# Substitutions in a minibinder against ComFB

The target is the late competence development protein ComFB from Planktothrix, possibly one domain of it.

Target sequence: MKNIQQNEPVYGFRNAMEELALEELERQLQNLPPELVQSINQIDVITYALNRLPPLYASTEEGYQWQQQQARKSMKGFIYRMIKLSIKVSQRQGKVFSIPLKVSQQLIGQDLKFLSENS

Starting minibinder: MEREKRLFKIAKRIKKLGLEAGDFRAFNRMTDDELEAFVVLLDELEEHGKTFKELAEIAKDYGENYPDVYNEFMRRFRRR

Backbone model:
């Protein structure tokens, strides 16, 4: 065998709620005027919602699929209403801090520094 | 001032929906986020024509994160 990768599996864990919340956010944004969509900080919306939705962490593919399946059956309304609320909250208050987190941001090619370097 | 306008709009919607006007002191203790959550519940009433059981289940979604919203909604809806 020429290439012996370490046969250690790549272990991961994910919150299955993240995909469900993002799907619902995308759906609701499609029903809004484009001008309003441009004014919405989608990262703020999703982070507000995820902090208030039940975490559905899974460590296996089977567990992840199970969590999503159960949530689609029983939590669709809750996710809908939390995303709707999160959009409304975002529209009313606006974001005060503007330095995106490096790991969770898809800013146009920007990398974040620690805030203490920018004070 | 802005908060008073929000409370006035909420009171008008409660009246239009035929719910008890009730004691607005509980709304004064709510955070701005709780007021928005209450608005979402009012939207559900207006959009879907749900039964009391369905609305009670919907309001439970807010029970852990926004307990004042759940309690105040249930007080007004049950008393009808």
């Amino acid at each position: 065998m020429k290439n012996i990768q370490q046969n250690e599996p790549v272990y991961g864990f994910r919150n299955a709620m993240e995909e469900l919340a993002l799907e619902e956010l995308e759906r609701q944004l499609q029903n809004l005027p484009p001008e309003l969509v441009q004014s919405i900080n989608q990262i703020d919306v999703i982070t507000y919602a995820l902090n208030r939705l039940p975490p559905l962490y899974a460590s296996t593919e089977e567990g992840y699929q199970w969590q999503q399946q159960q949530a689609r059956k029983s939590m669709k309304g809750f996710i809908y209403r939390m995303i709707k609320l999160s959009i409304k909250v975002s529209q009313r208050q606006g974001k005060v801090f503007s330095i995106p987190l490096k790991v969770s941001q898809q800013l146009i090619g920007q990398d974040l520094k620690f805030l203490s370097e920018n004070s | 001032m802005e908060r008073e306008k929000r409370l006035f709009k909420i009171a008008k919607r409660i009246k239009k929906l035929g719910l008890e006007a009730g004691d607005f002191r509980a709304f004064n203790r709510m955070t701005d986020d709780e007021l928005e959550a209450f608005v979402v519940l009012l939207d559900e009433l207006e959009e879907h024509g749900k039964t009391f059981k369905e609305l009670a289940e919907i309001a439970k979604d807010y029970g852990e994160n926004y307990p004042d919203v759940y309690n105040e909604f249930m007080r007004r809806f049950r008393r009808r």

All structures and binding outcomes here are computed predictions, not experimental measurements.

## R6→E/D33→E/E36→R

The starting design is the first template, the design against which a candidate is compared. Its R6 lies against the target's like-charged R92, E36 forms a salt bridge with that arginine, and D33 hydrogen-bonds to target Y48 and touches V89.

The candidate is predicted to bind far worse. It has no reliable pose, so its contacts are unknown. Putting an arginine where E36 paired with R92 is a plausible cause, though the substitutions are not tested separately.

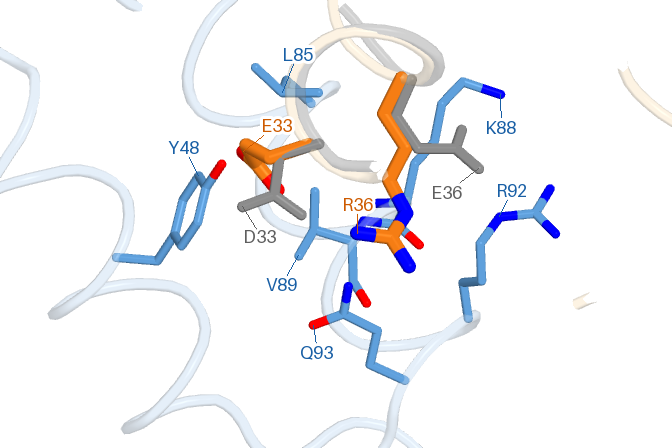
D33→E and E36→R overlaid on the template's pose near target Y48, V89 and R92, with old side chains gray, new ones orange and target residues blue. Dashes in these pictures mark polar contacts in a single prediction; the discussion ignores those that don't recur across predictions.

## R6→A/D43→L/Y66→F

Binder R6 touches target R92, while D43 on helix 3 pairs with target K84 and K88. The binder's loop residue Y66 hydrogen-bonds to target Y48 and R52 and rests on L85.

A large loss is predicted, and the model cannot place the binder with confidence. Leucine cannot form salt bridges and phenylalanine lacks tyrosine's hydroxyl, so either missing polar group could be responsible.

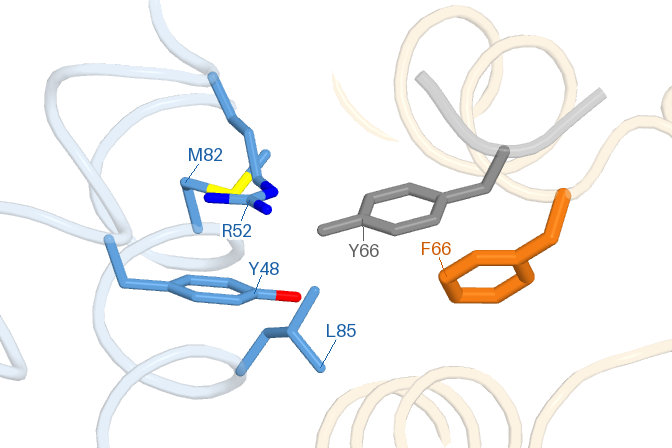
Y66→F overlaid on the template's pose near target Y48, R52 and L85.

## V40→L

V40, on the binder's helix 3, packs against target R81, K84, L85 and K88.

Leucine is predicted to be neutral, and the template stays. L40 touches only L85 and K88, and the pose shifts, with binder D33 gaining a salt bridge to target R52 but losing its packing on Y48 and V89. The extra bulk seems to be absorbed by rearrangement.

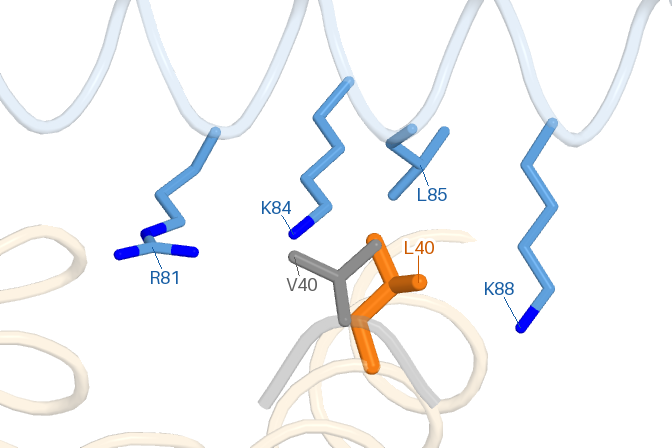
V40→L with target R81, K84, L85 and K88.

## V40→A/E44→D

Both side chains become shorter. Binder V40 sits among target R81, K84, L85 and K88, and E44 lies against R81 without forming a salt bridge.

The pair is predicted to strengthen binding and becomes the template. A40 only grazes L85 and K88, while D44 forms salt bridges with R81 and K84. Binder E36 gains packing on L85 and K88, although D43 loses its bridge to K84. Smaller side chains may let helix 3 settle where its acids meet the target's positive charges better.

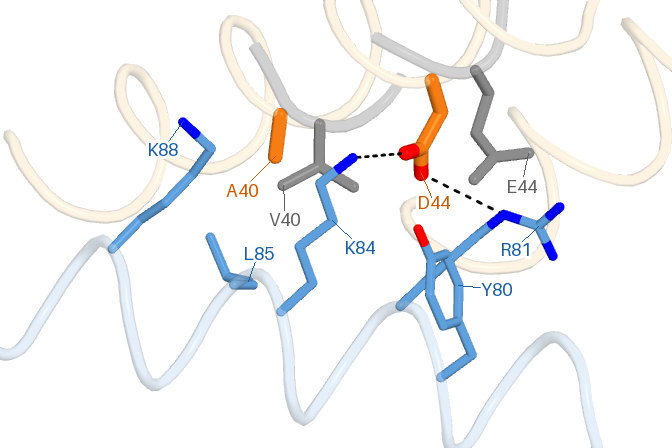
V40→A and E44→D with target R81, K84, L85 and K88.

## I58→F

I58, on the binder's helix 4, packs against target R81.

Phenylalanine is predicted to weaken binding sharply, and no dependable complex emerges. The rigid ring may not fit the space beside R81, or it may disturb the binder's own packing.

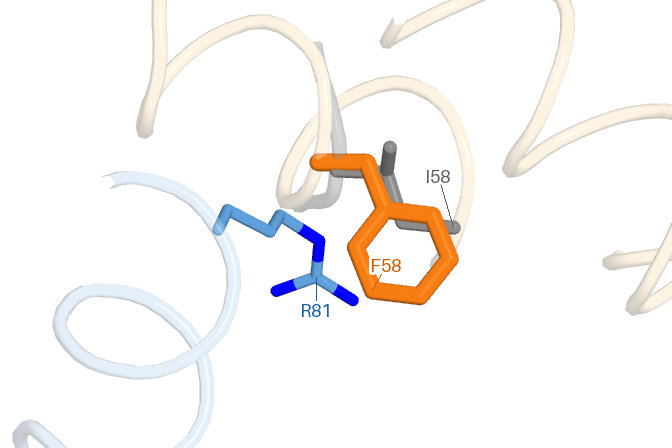
I58→F overlaid on the template's pose beside target R81.

## D61→E/E64→F

On helix 4, binder D61 touches target F78 and R81 and forms a salt bridge with the latter. Binder E64 also leans on F78.

The result is a large predicted loss, with the binder's position left uncertain. Glutamate keeps the charge but moves it outward, and phenylalanine adds a bulky ring. Either might upset the fit around F78.

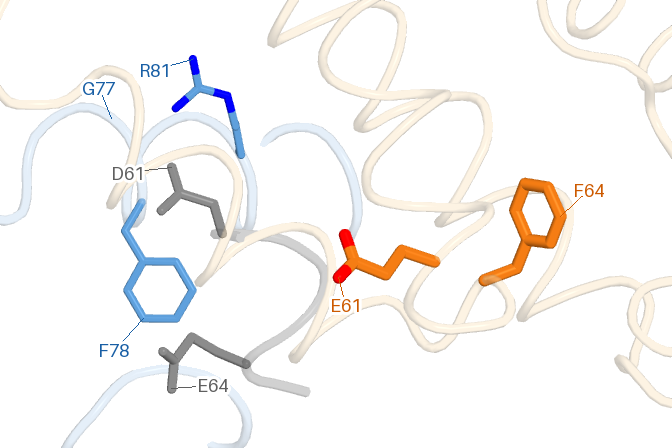
D61→E and E64→F overlaid on the template's pose near target F78 and R81.

## D44→Q/E47→D

Binder D44 forms salt bridges with target R81 and K84, and E47 also pairs with K84.

Together the substitutions are predicted to be strongly deleterious, leaving no credible pose. Glutamine removes one negative charge and aspartate shortens the reach of the other, which probably leaves this basic patch poorly matched.

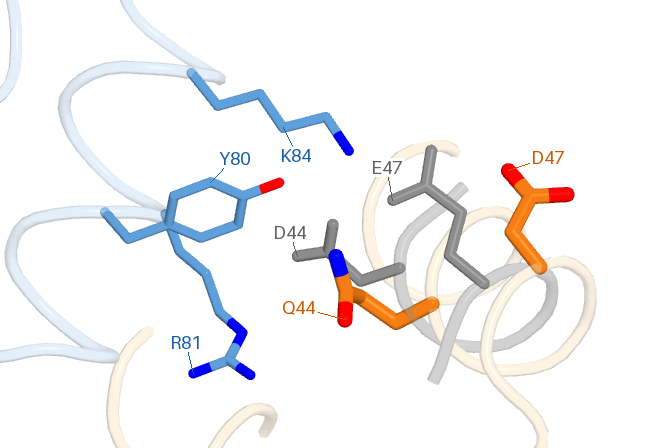
D44→Q and E47→D overlaid on the template's pose near target R81 and K84.

## D44→K/E47→R/N65→D

The same two binder acids, paired with target K84 and, for D44, also R81, become bases. Binder N65 rests on target R52 and hydrogen-bonds to its backbone.

This candidate is predicted to bind much worse, with no settled position on the target. Repulsion from R81 and K84 is the likeliest reason, and the effect of N65→D cannot be separated from it.

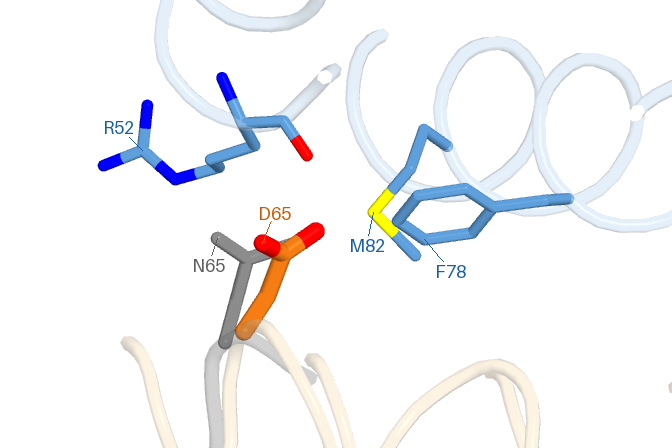
N65→D overlaid on the template's pose near target R52, F78 and M82.

## D43→E

Binder D43 forms a salt bridge with target K88, and the substitution lengthens it by one methylene.

The change brings a predicted gain and is carried into the template. E43 keeps the bridge to K88. Elsewhere, binder D33 gains a salt bridge to target R92, and R6 stops packing against that arginine. The longer acid may allow a better arrangement of charges, though its own contact does not explain the gain.

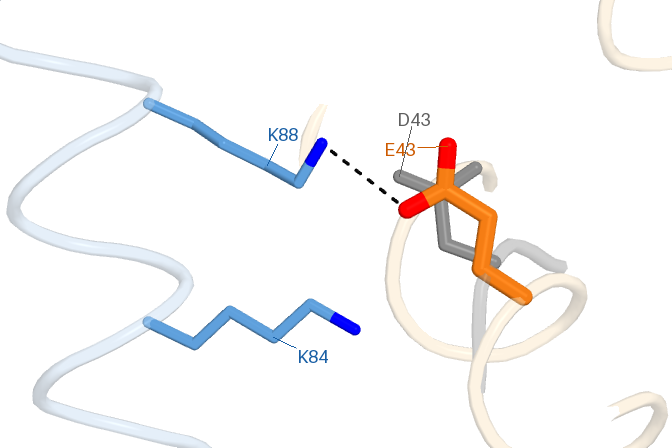
D43→E with target K84 and K88.

## A40→V

Binder A40 now touches target K88, and this substitution restores the original valine.

The reversion is predicted to weaken binding, so alanine stays. V40 packs on K84, L85 and K88, but on helix 4, binder D61 loses its packing on target R81 and its hydrogen bond to the F78 backbone, and E64 loses touch with F78. Extra bulk here appears to cost contacts elsewhere, suggesting that alanine contributed to the earlier predicted gain.

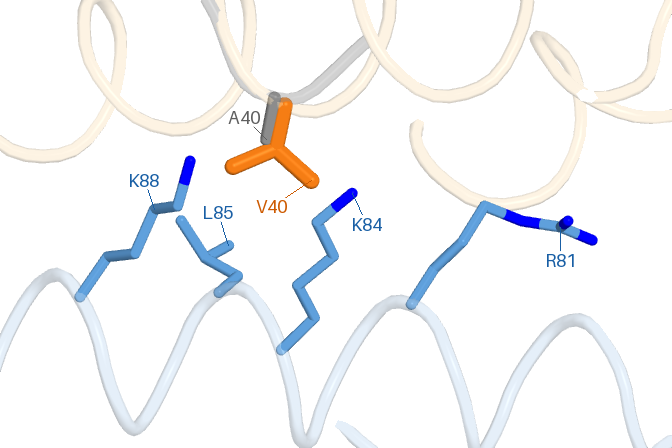
A40→V with target K84, L85 and K88.

## A37→R

A37, on the binder's helix 3, packs against target L85.

Arginine gives a large predicted loss and no trustworthy pose. A long, charged side chain probably fits badly against the leucine, and it adds positive charge opposite an already basic surface.

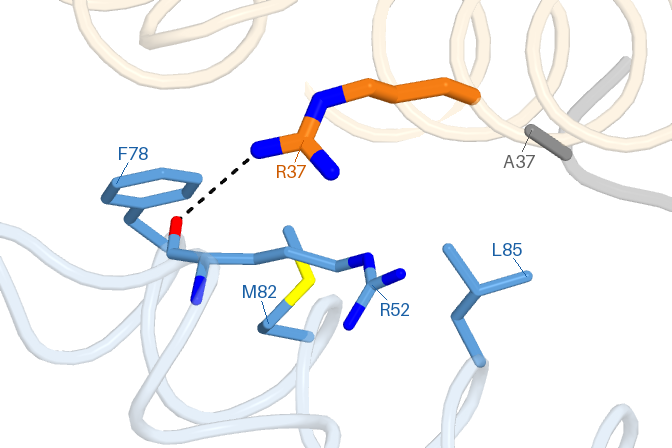
A37→R with target R52, F78, M82 and L85.

## E64→I

Binder E64 lies against the ring of target F78.

Isoleucine is predicted to be highly deleterious, and the binder is not placed reliably. The contact alone does not explain this, since an aromatic neighbor should suit a hydrophobic residue. Lost negative charge may matter, which would also fit the earlier candidate containing E64→F.

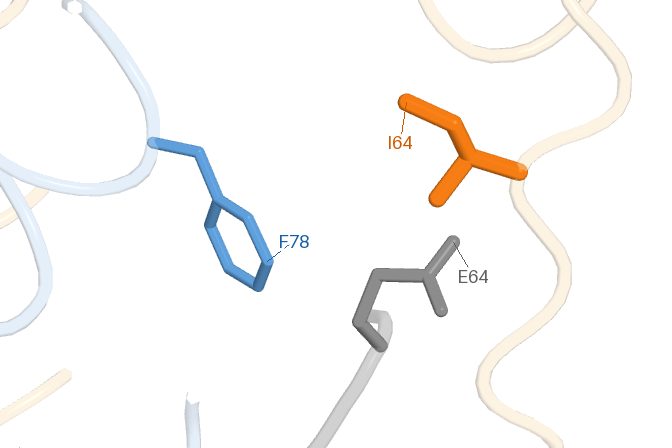
E64→I overlaid on the template's pose beside target F78.

## D44→P

In the current template, binder D44 packs on target R81 and forms a salt bridge with K84.

With proline, predicted binding is much weaker and the pose is unresolved. Proline removes the charge and, lacking a backbone NH, may also distort helix 3.

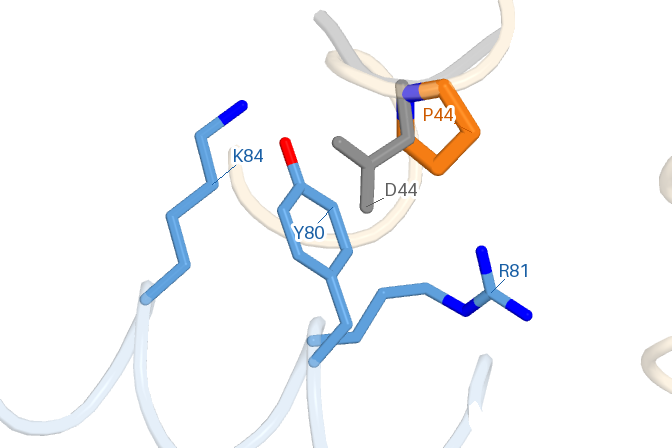
D44→P overlaid on the template's pose near target R81 and K84.

## N65→R

N65, on the binder's helix 4, touches target R52 and hydrogen-bonds to its backbone.

Arginine is predicted to be neutral and is not adopted. R65 gives up the hydrogen bond but packs across R52, F78 and M82, while binder D33 switches its salt bridge from target R92 to R52. The broader packing may roughly offset the lost bond and added positive charge.

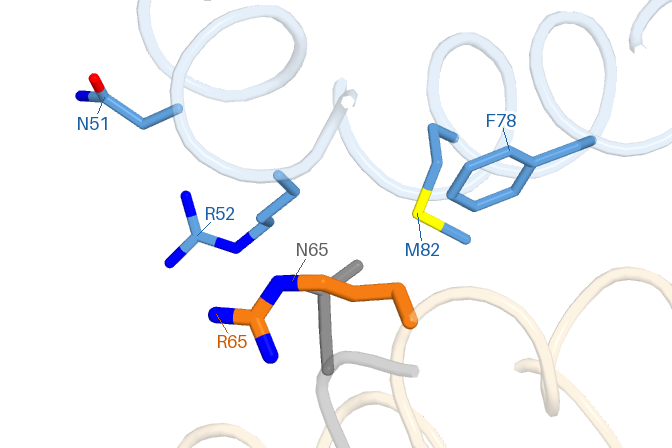
N65→R with target R52, F78 and M82.

## K12→E/H48→E/N65→R

Binder K12, on helix 1, has no consistent target contact. Binder H48, on helix 3, just brushes target Y80, and N65 hydrogen-bonds to the backbone of target R52.

The combination is predicted to strengthen binding greatly and becomes the template. E48 forms salt bridges with target R81 and K84, R65 again packs on R52, F78 and M82, and E12 makes no steady contact. Since N65→R alone is predicted to be neutral, the glutamates probably drive the gain. E48 offers the most direct explanation, but E12 could help by making the binder more negative.

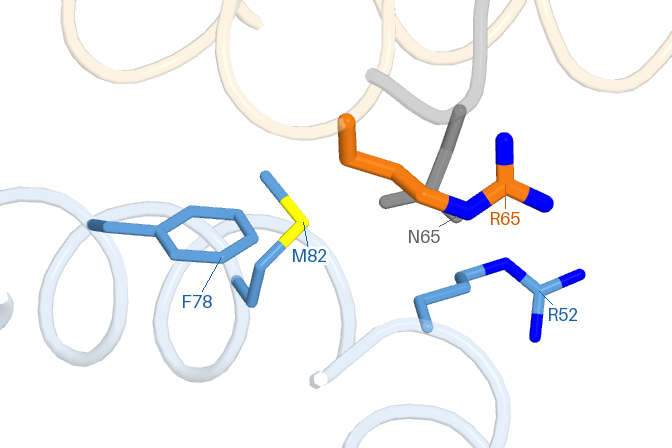
N65→R with target R52, F78 and M82.

## D33→Q/E47→Y/D61→H

Binder D33 hydrogen-bonds to target Y48 and pairs with R52. E47 forms salt bridges with target K84 and K88, and D61 packs on G77, F78 and R81.

A large loss is predicted, with no convincing pose, and the template stands. Removing acids across the interface probably spoils the charge match, though no single substitution can be blamed.

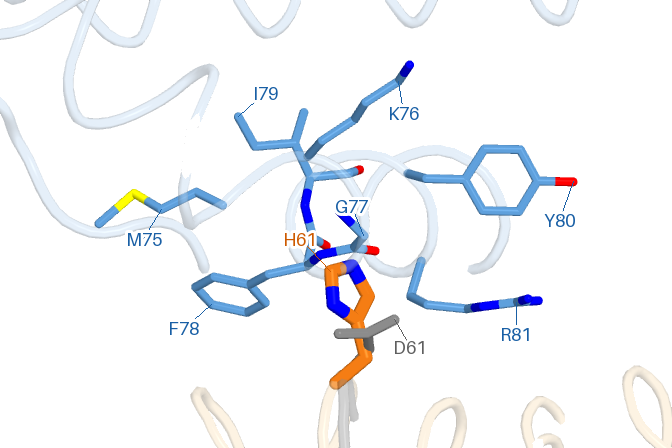
D61→H overlaid on the template's pose near target G77, F78 and R81.

## The final design and what ComFB favors

The best design carries K12→E/V40→A/D43→E/E44→D/H48→E/N65→R. It has a confidently modelled interface and is predicted to bind far better than the start.

Final sequence: MEREKRLFKIAERIKKLGLEAGDFRAFNRMTDDELEAFVALLEDLEEEGKTFKELAEIAKDYGERYPDVYNEFMRRFRRR

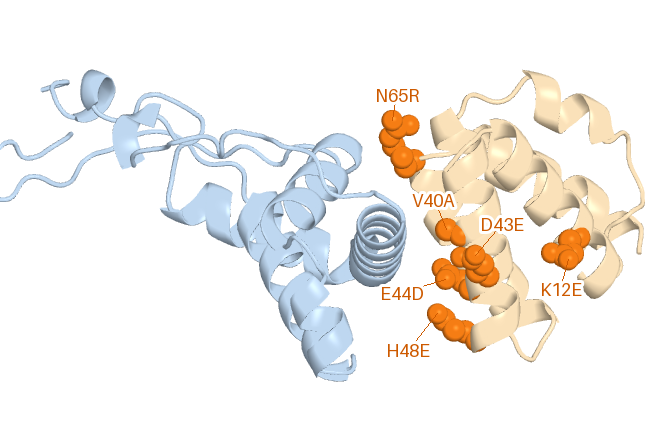
The final complex, with the target pale blue, the binder pale orange and side chains that differ from the start as orange spheres.

The predictions favor an acidic helix 3 facing the target's helical stripe of R81, K84, K88 and R92. Binder E36, E43, D44, E47 and E48 supply these salt bridges, and D33 anchors to target Y48 and R52. Length appears to matter too, with glutamate preferred to aspartate at binder position 43. Among the acids, the predictions favor small residues, with alanine at 37 and 40.

Binder I58, D61, Y62, E64, R65 and Y66 form a second surface, covering target R52, F78, R81, M82 and L85. It tolerates a long side chain at 65, but the predictions favor keeping isoleucine over an aromatic ring at 58, and glutamate over a hydrophobic residue at 64. They also argue against removing or reversing the interface acids and against proline in helix 3, although much of the evidence on charge comes from combined substitutions.